Designing a nanobody against an Actinomycetota cyclase

The target is a cyclase from Actinomycetota, possibly one domain of a larger protein.

Target sequence: MTTLRIEHPTPDYDAWKQVFDADPLGREQSGVRGYRILRSVGDPTLVMIDLDFDSAGEAESFLTRLRVLWQSNPLLTGNPKARVVETAESKDY

The binder is a nanobody of 124 residues: QVQLQESGGGLVQAGGSLRLSCTVSGRNITIHASGWFRQAAGKGREFVAAMNWDVDISYHTDSVKGRFTISKDSAKNTMYLQMNSLKPEDTAVYYCAHRYRDPNNGNGQATVNWGQGTQVTVSS

Co-folded model of the target and the binder:
């Protein structure tokens, strides 16, 4: 499982979420198997998004398209940070 | 100073059309991204459409797809929302938002400004 991990400032979460839900790139059609939206407990303006893919190639291809789309998002005041990562270990307790 | 002026709202019958405008004024500004949002009475603000000013990319929420078109006139620093086949469910206050870079901003971070809103009322 490959994950595209994104974080950026989001001062107006509800408005940002509306743009995210519009799904302009077609997440499922682009190979996203699922996603998680995480919010920092200590910083209410910070949002993190994990997008899961079957391969690093799909994740990198989607990231390239996302970087263009982020230039069109009127609610992003900072540059998103993004990394393509693989799960090295996972354990439920 | 950056100022936003919205116009084009009003009362229209179902099936009709309206064109909203949002003009940005100020010296030495560069607009990068813009969007329209709406808020019906008693509801939260809803995304309608957004676009990029540097490349030809736009997108909109599913409920307005095929009926609303966002566009721009870069010479006038004006964004438009063409609203066709209007339904009573489109009744709301419509807000524009612009993301721009002010060269006098010392850290180079983008700024987002909101308009005051324009009422659109669609009667059945």

The site spans two helical stretches of the target, Asp14 to Ala22 and Val68 to Ser72, and adjoining loops, including Asn73 to Thr77. Numbering is sequential along each chain rather than following an antibody scheme.

All structures and binding effects here are computed, not measured. Each design makes one or two swaps in the reference, the best binder so far, and is compared with it.

Design 1. Arg99Trp in the binder's CDR3 is expected to lower affinity. Arginine hydrogen-bonds to the backbone of target Gln71, Asn73 and Leu76 and rests on Pro74. Tryptophan, rigid and with a single donor, probably cannot reproduce those bonds, and the model finds no reliable way to dock the variant.

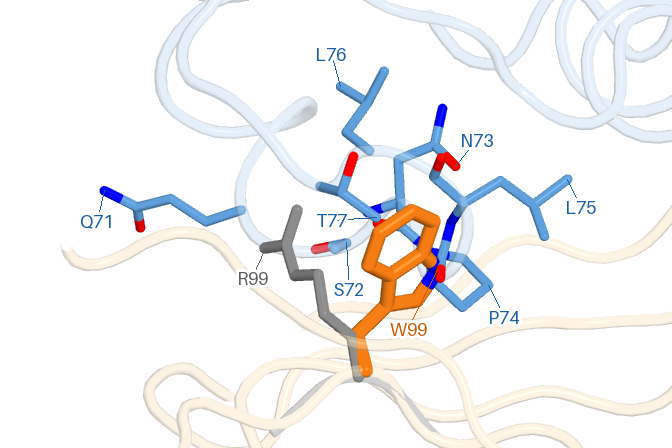
Arg99Trp overlaid on the earlier pose near target Gln71 to Thr77, with the old side chain gray, the new one orange and target residues blue. Each close-up shows one of several predicted models, with close polar atoms joined by dashes; some don't hold up in repeat predictions, and the text doesn't count them.

Design 2. Swapping in Arg99Val is predicted to leave a weaker binder, again without a convincing pose. Valine is short and has no side-chain donor. Since large and small hydrophobic replacements both lose ground, arginine's reach and hydrogen bonding seem to be what count.

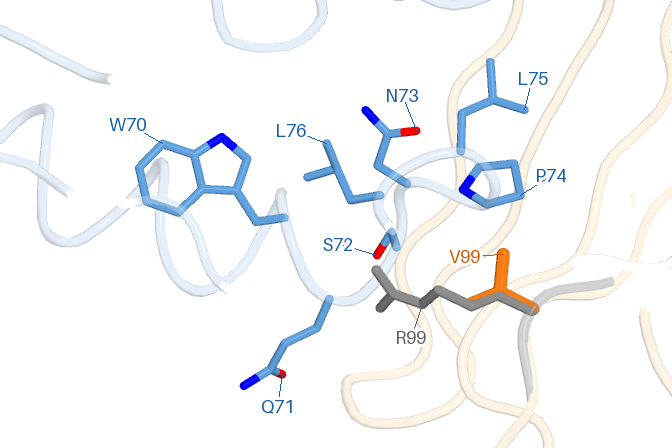
Arg99Val overlaid on the earlier pose near target Trp70 to Leu76.

Design 3. The computed verdict on Ala110Asn in CDR3 is greatly improved binding. Alanine only grazes target Thr77, whereas the longer, polar asparagine settles against it. Binder Asn52 and Ile57 also gain backbone hydrogen bonds to target Ser72, so the benefit may partly reflect better seating overall. This becomes the reference.

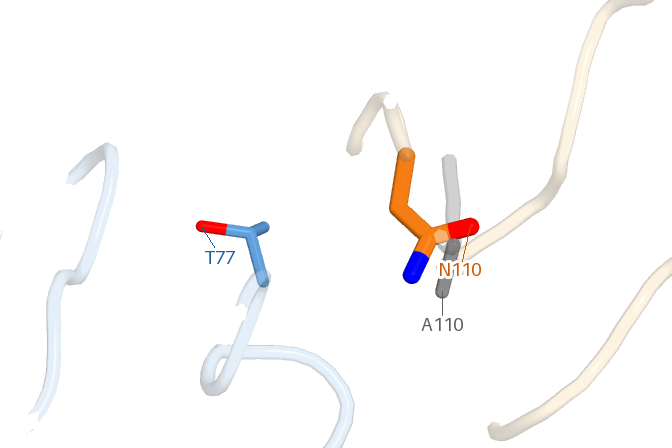
Ala110Asn beside target Thr77.

Design 4. With Ser34Pro and Ile57Lys installed, the binder is predicted to be far inferior, and its placement is uncertain. Ser34 in CDR1 only skims target Ser72 and Pro74, while Ile57 in CDR2 lies against Val68. Proline could distort the backbone, and lysine brings charge to a hydrophobic contact; either might be responsible.

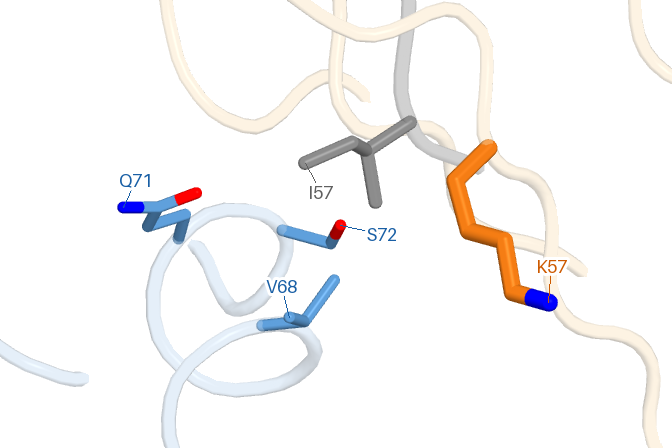
Ile57Lys near target Val68, Gln71 and Ser72.

Design 5. In this binder, Ser58Thr with Asn107Ser sharply reduces predicted binding and yields no dependable pose. Ser58 in CDR2 hardly meets target Ser72, and Asn107 in CDR3 has no lasting contact. The contacts do not explain so large a loss.

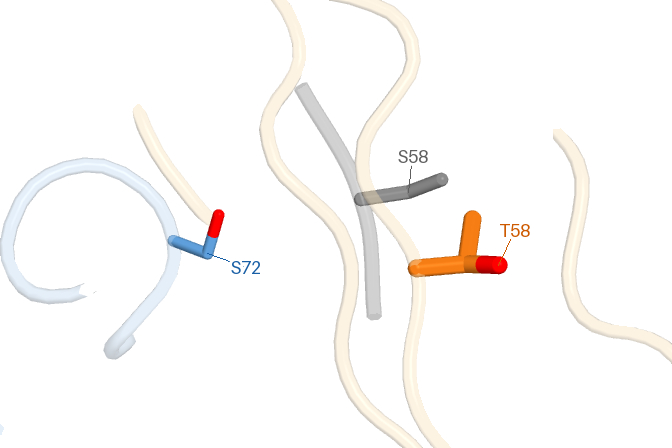
Ser58Thr beside target Ser72.

Design 6. As for His32Lys in CDR1, the binder is expected to hold the target more tightly. Both side chains merely brush target Gln71, so the contacts offer no reason for the gain. Lys32 joins Asn110 in the reference.

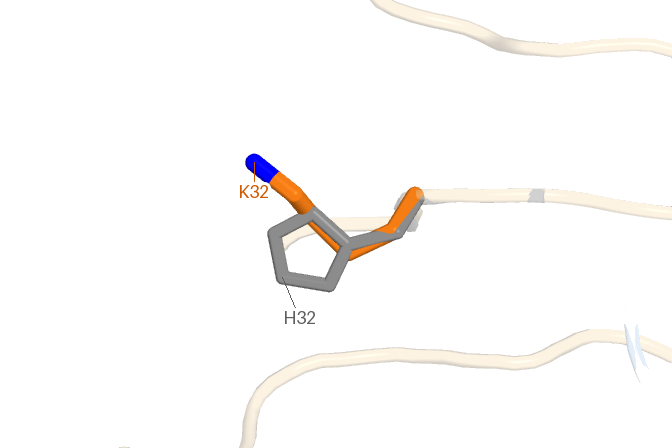
His32Lys, with no target residue close enough to be drawn.

Design 7. Ser34Met is expected to lower affinity greatly. Like serine, methionine scarcely reaches target Ser72 and Pro74. Binder Ile57 loses its backbone bond to Ser72 and Val112 leaves target Pro11, although binder Ala33 and Arg99 gain contacts. The extra bulk may disturb the nanobody's own packing and shift its fit.

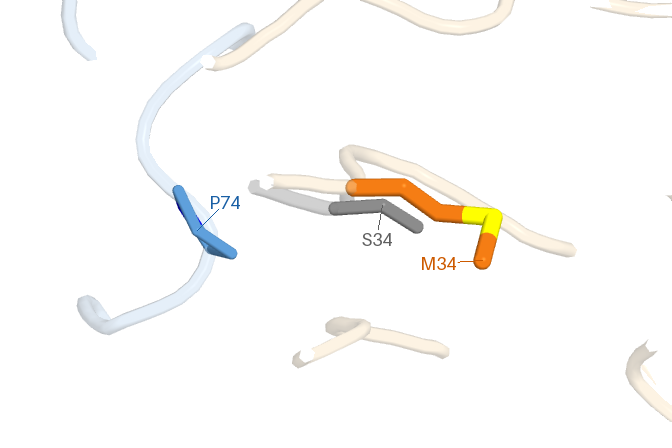
Ser34Met near target Pro74.

Design 8. Swapping in Asn52Leu in CDR2 is predicted to leave a much weaker binder, with no trustworthy pose. Asparagine hydrogen-bonds to the backbone of target Gln71 and lies against Gln71 and Ser72. Leucine is similar in size but nonpolar, which probably suits this exposed backbone poorly.

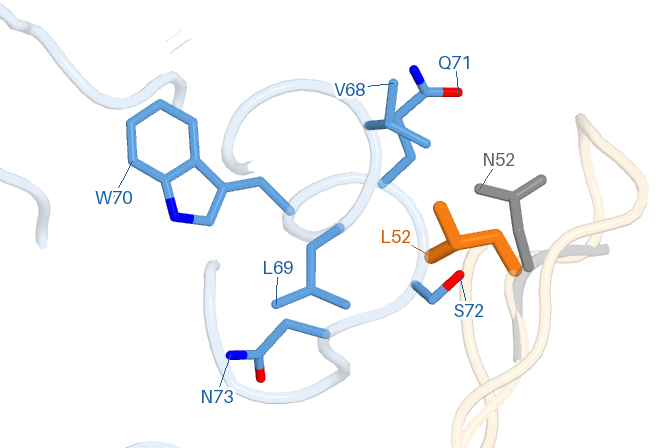
Asn52Leu overlaid on the earlier pose near target Val68 to Asn73.

Design 9. The computed verdict on Ala50Gln with Tyr59Phe, both in CDR2, is improved binding. Alanine hardly reaches the target, but glutamine hydrogen-bonds to target Ser72 and the Leu69 backbone and fits against Asn73 and Pro74. The ring at binder position 59, now lacking its hydroxyl, keeps target Pro24 and Leu69 and trades Val19 and Ser72 for Leu25 and Val68, a wholly hydrophobic set.

These gains apparently outweigh the loss of the backbone bonds from binder Asn52 and Ile57 to Ser72, and of binder Arg99's bond to Gln71. Neither swap can be credited alone, and both enter the reference.

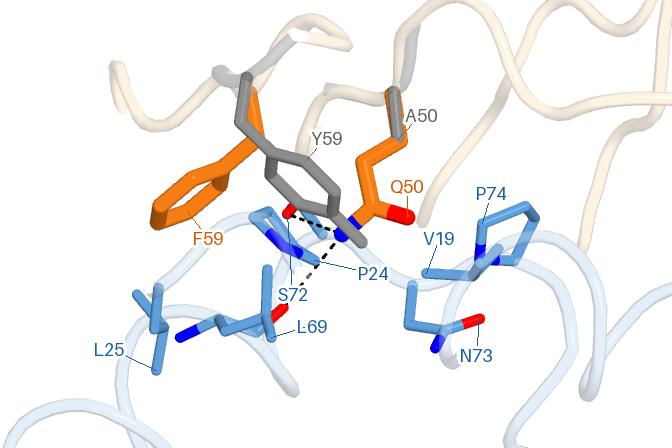
Ala50Gln and Tyr59Phe among target Val19, Pro24, Leu25, Leu69 and Ser72 to Pro74.

Design 10. With Ala33Pro installed, the binder is predicted to be far inferior and cannot be placed with confidence. Alanine sits against target Ser72. Proline removes a backbone NH and restricts the chain, which may bend CDR1 out of shape.

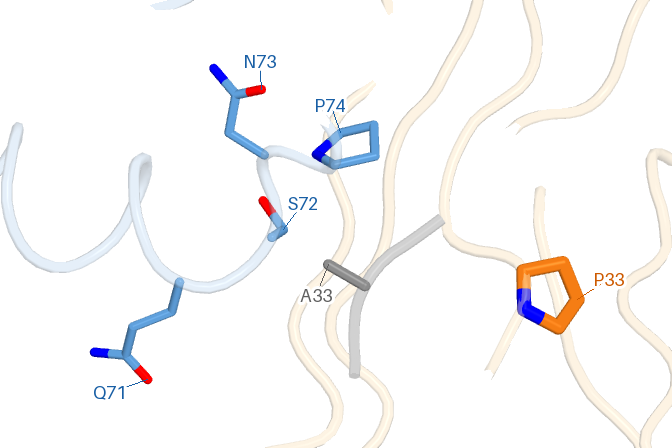
Ala33Pro overlaid on the earlier pose near target Gln71 to Pro74.

Design 11. Together, Gly35Asp and Val112Ile sharply reduce predicted binding, leaving the docking unresolved. Gly35 in CDR1 just reaches target Pro74, and Val112 in CDR3 contacts Pro11. A charge crowded against Pro74 seems more disruptive than one added carbon, but the pair does not separate the two effects.

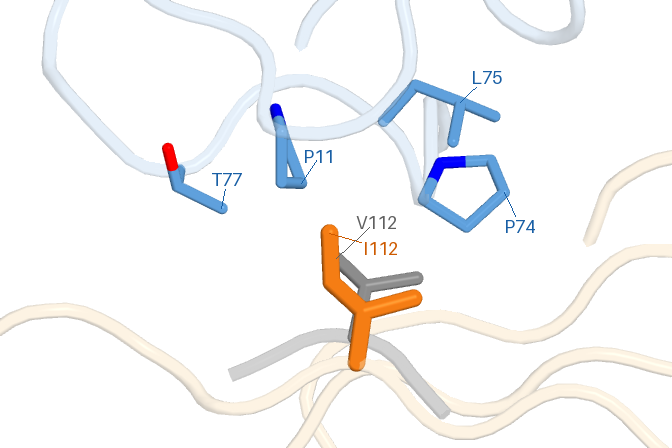
Val112Ile overlaid on the earlier pose near target Pro11, Pro74, Leu75 and Thr77.

Design 12. As for Ala97Thr in CDR3, the binder is expected to hold the target about as well as the reference does. Threonine turns a glancing contact with target Pro74 into a close one, and binder Ala33 also meets Pro74. More contact brings no clear predicted benefit, so Ala97 stays.

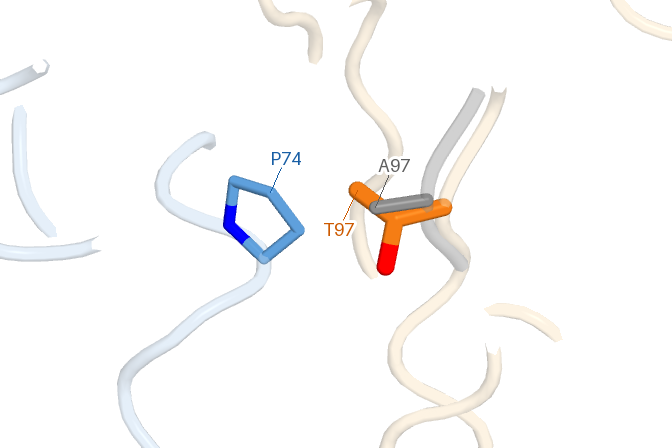
Ala97Thr beside target Pro74.

Design 13. Ala33Ser with Asn52Leu is expected to lower affinity greatly, and no credible pose emerges. Both original residues lie against target Ser72, and Asn52 also bonds to the Gln71 backbone. Leucine alone was damaging in design 8, so this says little about serine at binder position 33.

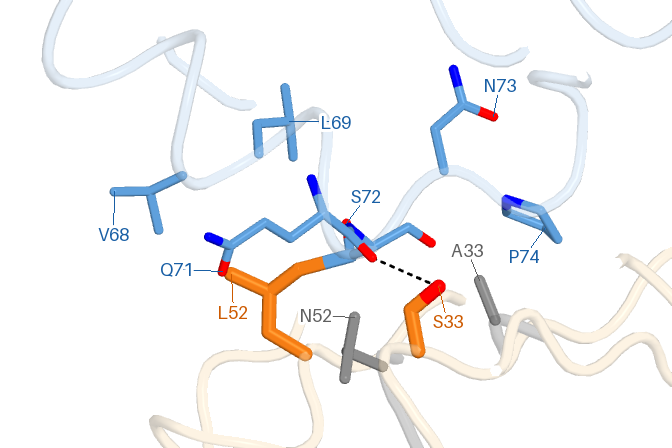
Ala33Ser and Asn52Leu near target Val68, Leu69 and Gln71 to Pro74.

Design 14. Swapping in Gln50Glu and Ile57His is predicted to leave a much weaker binder. Glutamate gives up glutamine's bonds to target Leu69 and Ser72, bonding instead to Asn73 and the backbone of Leu75 and Leu76. Histidine leaves target Val68 and Gln71 to bond with Ser72, and binder Phe59 loses Leu25 and Val68. The new polar contacts may not repay the lost hydrophobic ones or the cost of burying a charge.

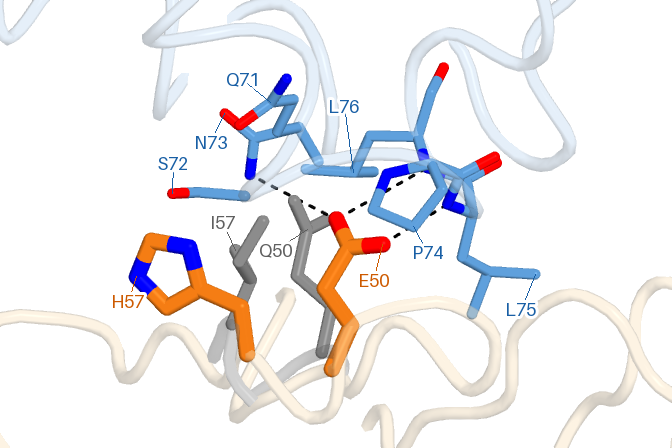
Gln50Glu and Ile57His near target Gln71 to Leu76, with the old binder overlaid on the new pose.

Design 15. The computed verdict on Ile57Thr is essentially unchanged binding. Threonine, also branched, keeps target Val68 but loses Gln71. Binder Asn52 drops its bond to the Gln71 backbone while binder Arg99 regains one, which may compensate. The reference keeps Ile57.

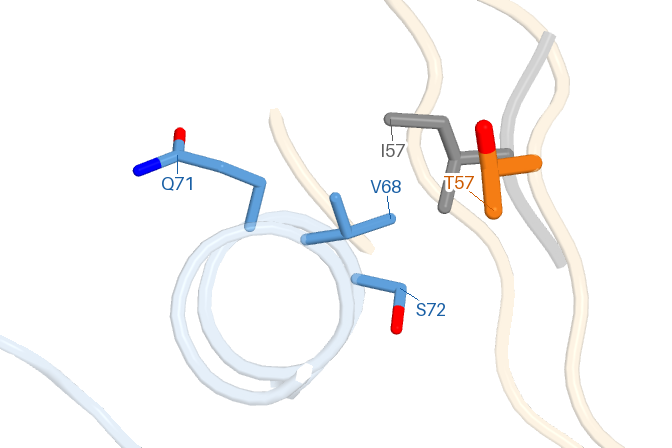
Ile57Thr near target Val68, Gln71 and Ser72.

Design 16. With Gln50Tyr installed, the binder is predicted to be far inferior. Tyrosine covers target Val19, Leu69 and Ser72 to Pro74 but makes neither of glutamine's hydrogen bonds. Binder Phe59 also loses target Leu25, and binder Ile57 loses Gln71. The ring probably crowds a spot better suited to a slender amide.

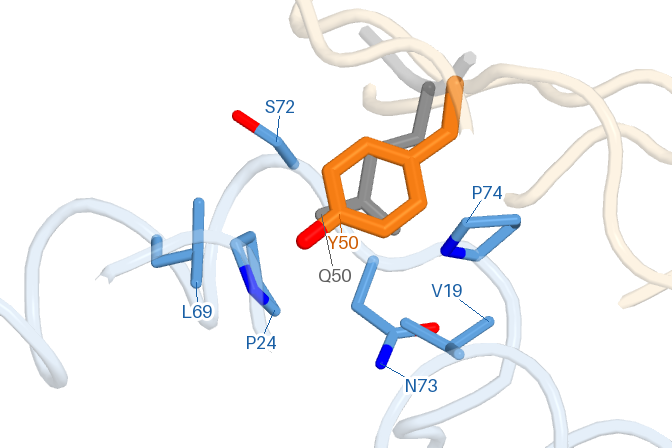
Gln50Tyr among target Val19, Pro24, Leu69 and Ser72 to Pro74.

The best binder overall is design 9, carrying His32Lys, Ala50Gln, Tyr59Phe and Ala110Asn. Its interface is modelled with confidence, and it is predicted to bind far better than the starting nanobody.

Final sequence: QVQLQESGGGLVQAGGSLRLSCTVSGRNITIKASGWFRQAAGKGREFVAQMNWDVDISFHTDSVKGRFTISKDSAKNTMYLQMNSLKPEDTAVYYCAHRYRDPNNGNGQNTVNWGQGTQVTVSS

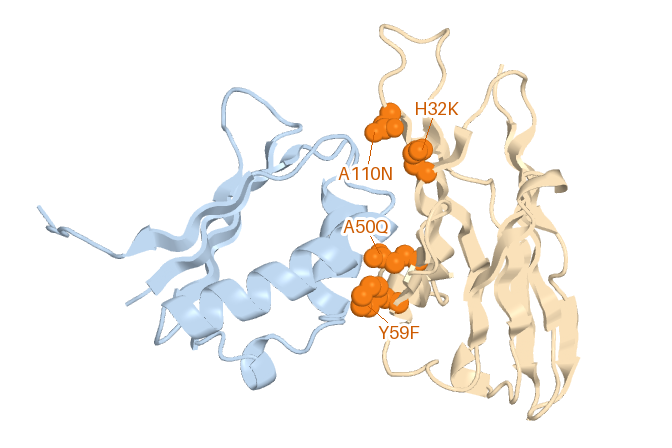
The final complex, with the target pale blue, the binder pale orange and side chains that differ from the start as orange spheres.

The predictions favor a binder that offers hydrogen bonds along the target's Leu69 to Leu76 stretch, especially to its backbone. Binder Arg99 supplies a long side chain with several donors, and Gln50 and Asn52 supply neutral amides. Asparagine is favored over alanine at binder position 110, beside target Thr77, and lysine over histidine at 32, though for no evident reason.

Hydrophobic contacts surround this polar center. Binder Phe59 meets target Pro24, Leu25, Val68 and Leu69, and either isoleucine or threonine at 57 serves against Val68. In the framework, binder Phe37 and Phe47 cover target Gln18 and Val19, Trp114 meets Ala15, and Arg45 forms a salt bridge with Asp12, although none of these was varied.

The predictions disfavor tryptophan or valine at binder position 99, leucine at 52, tyrosine at 50, proline at 33 and methionine at 34. Added charges at 35, 50 and 57 warrant caution, but were tried only alongside other swaps. Positions that hardly touch the target are not necessarily safe to change.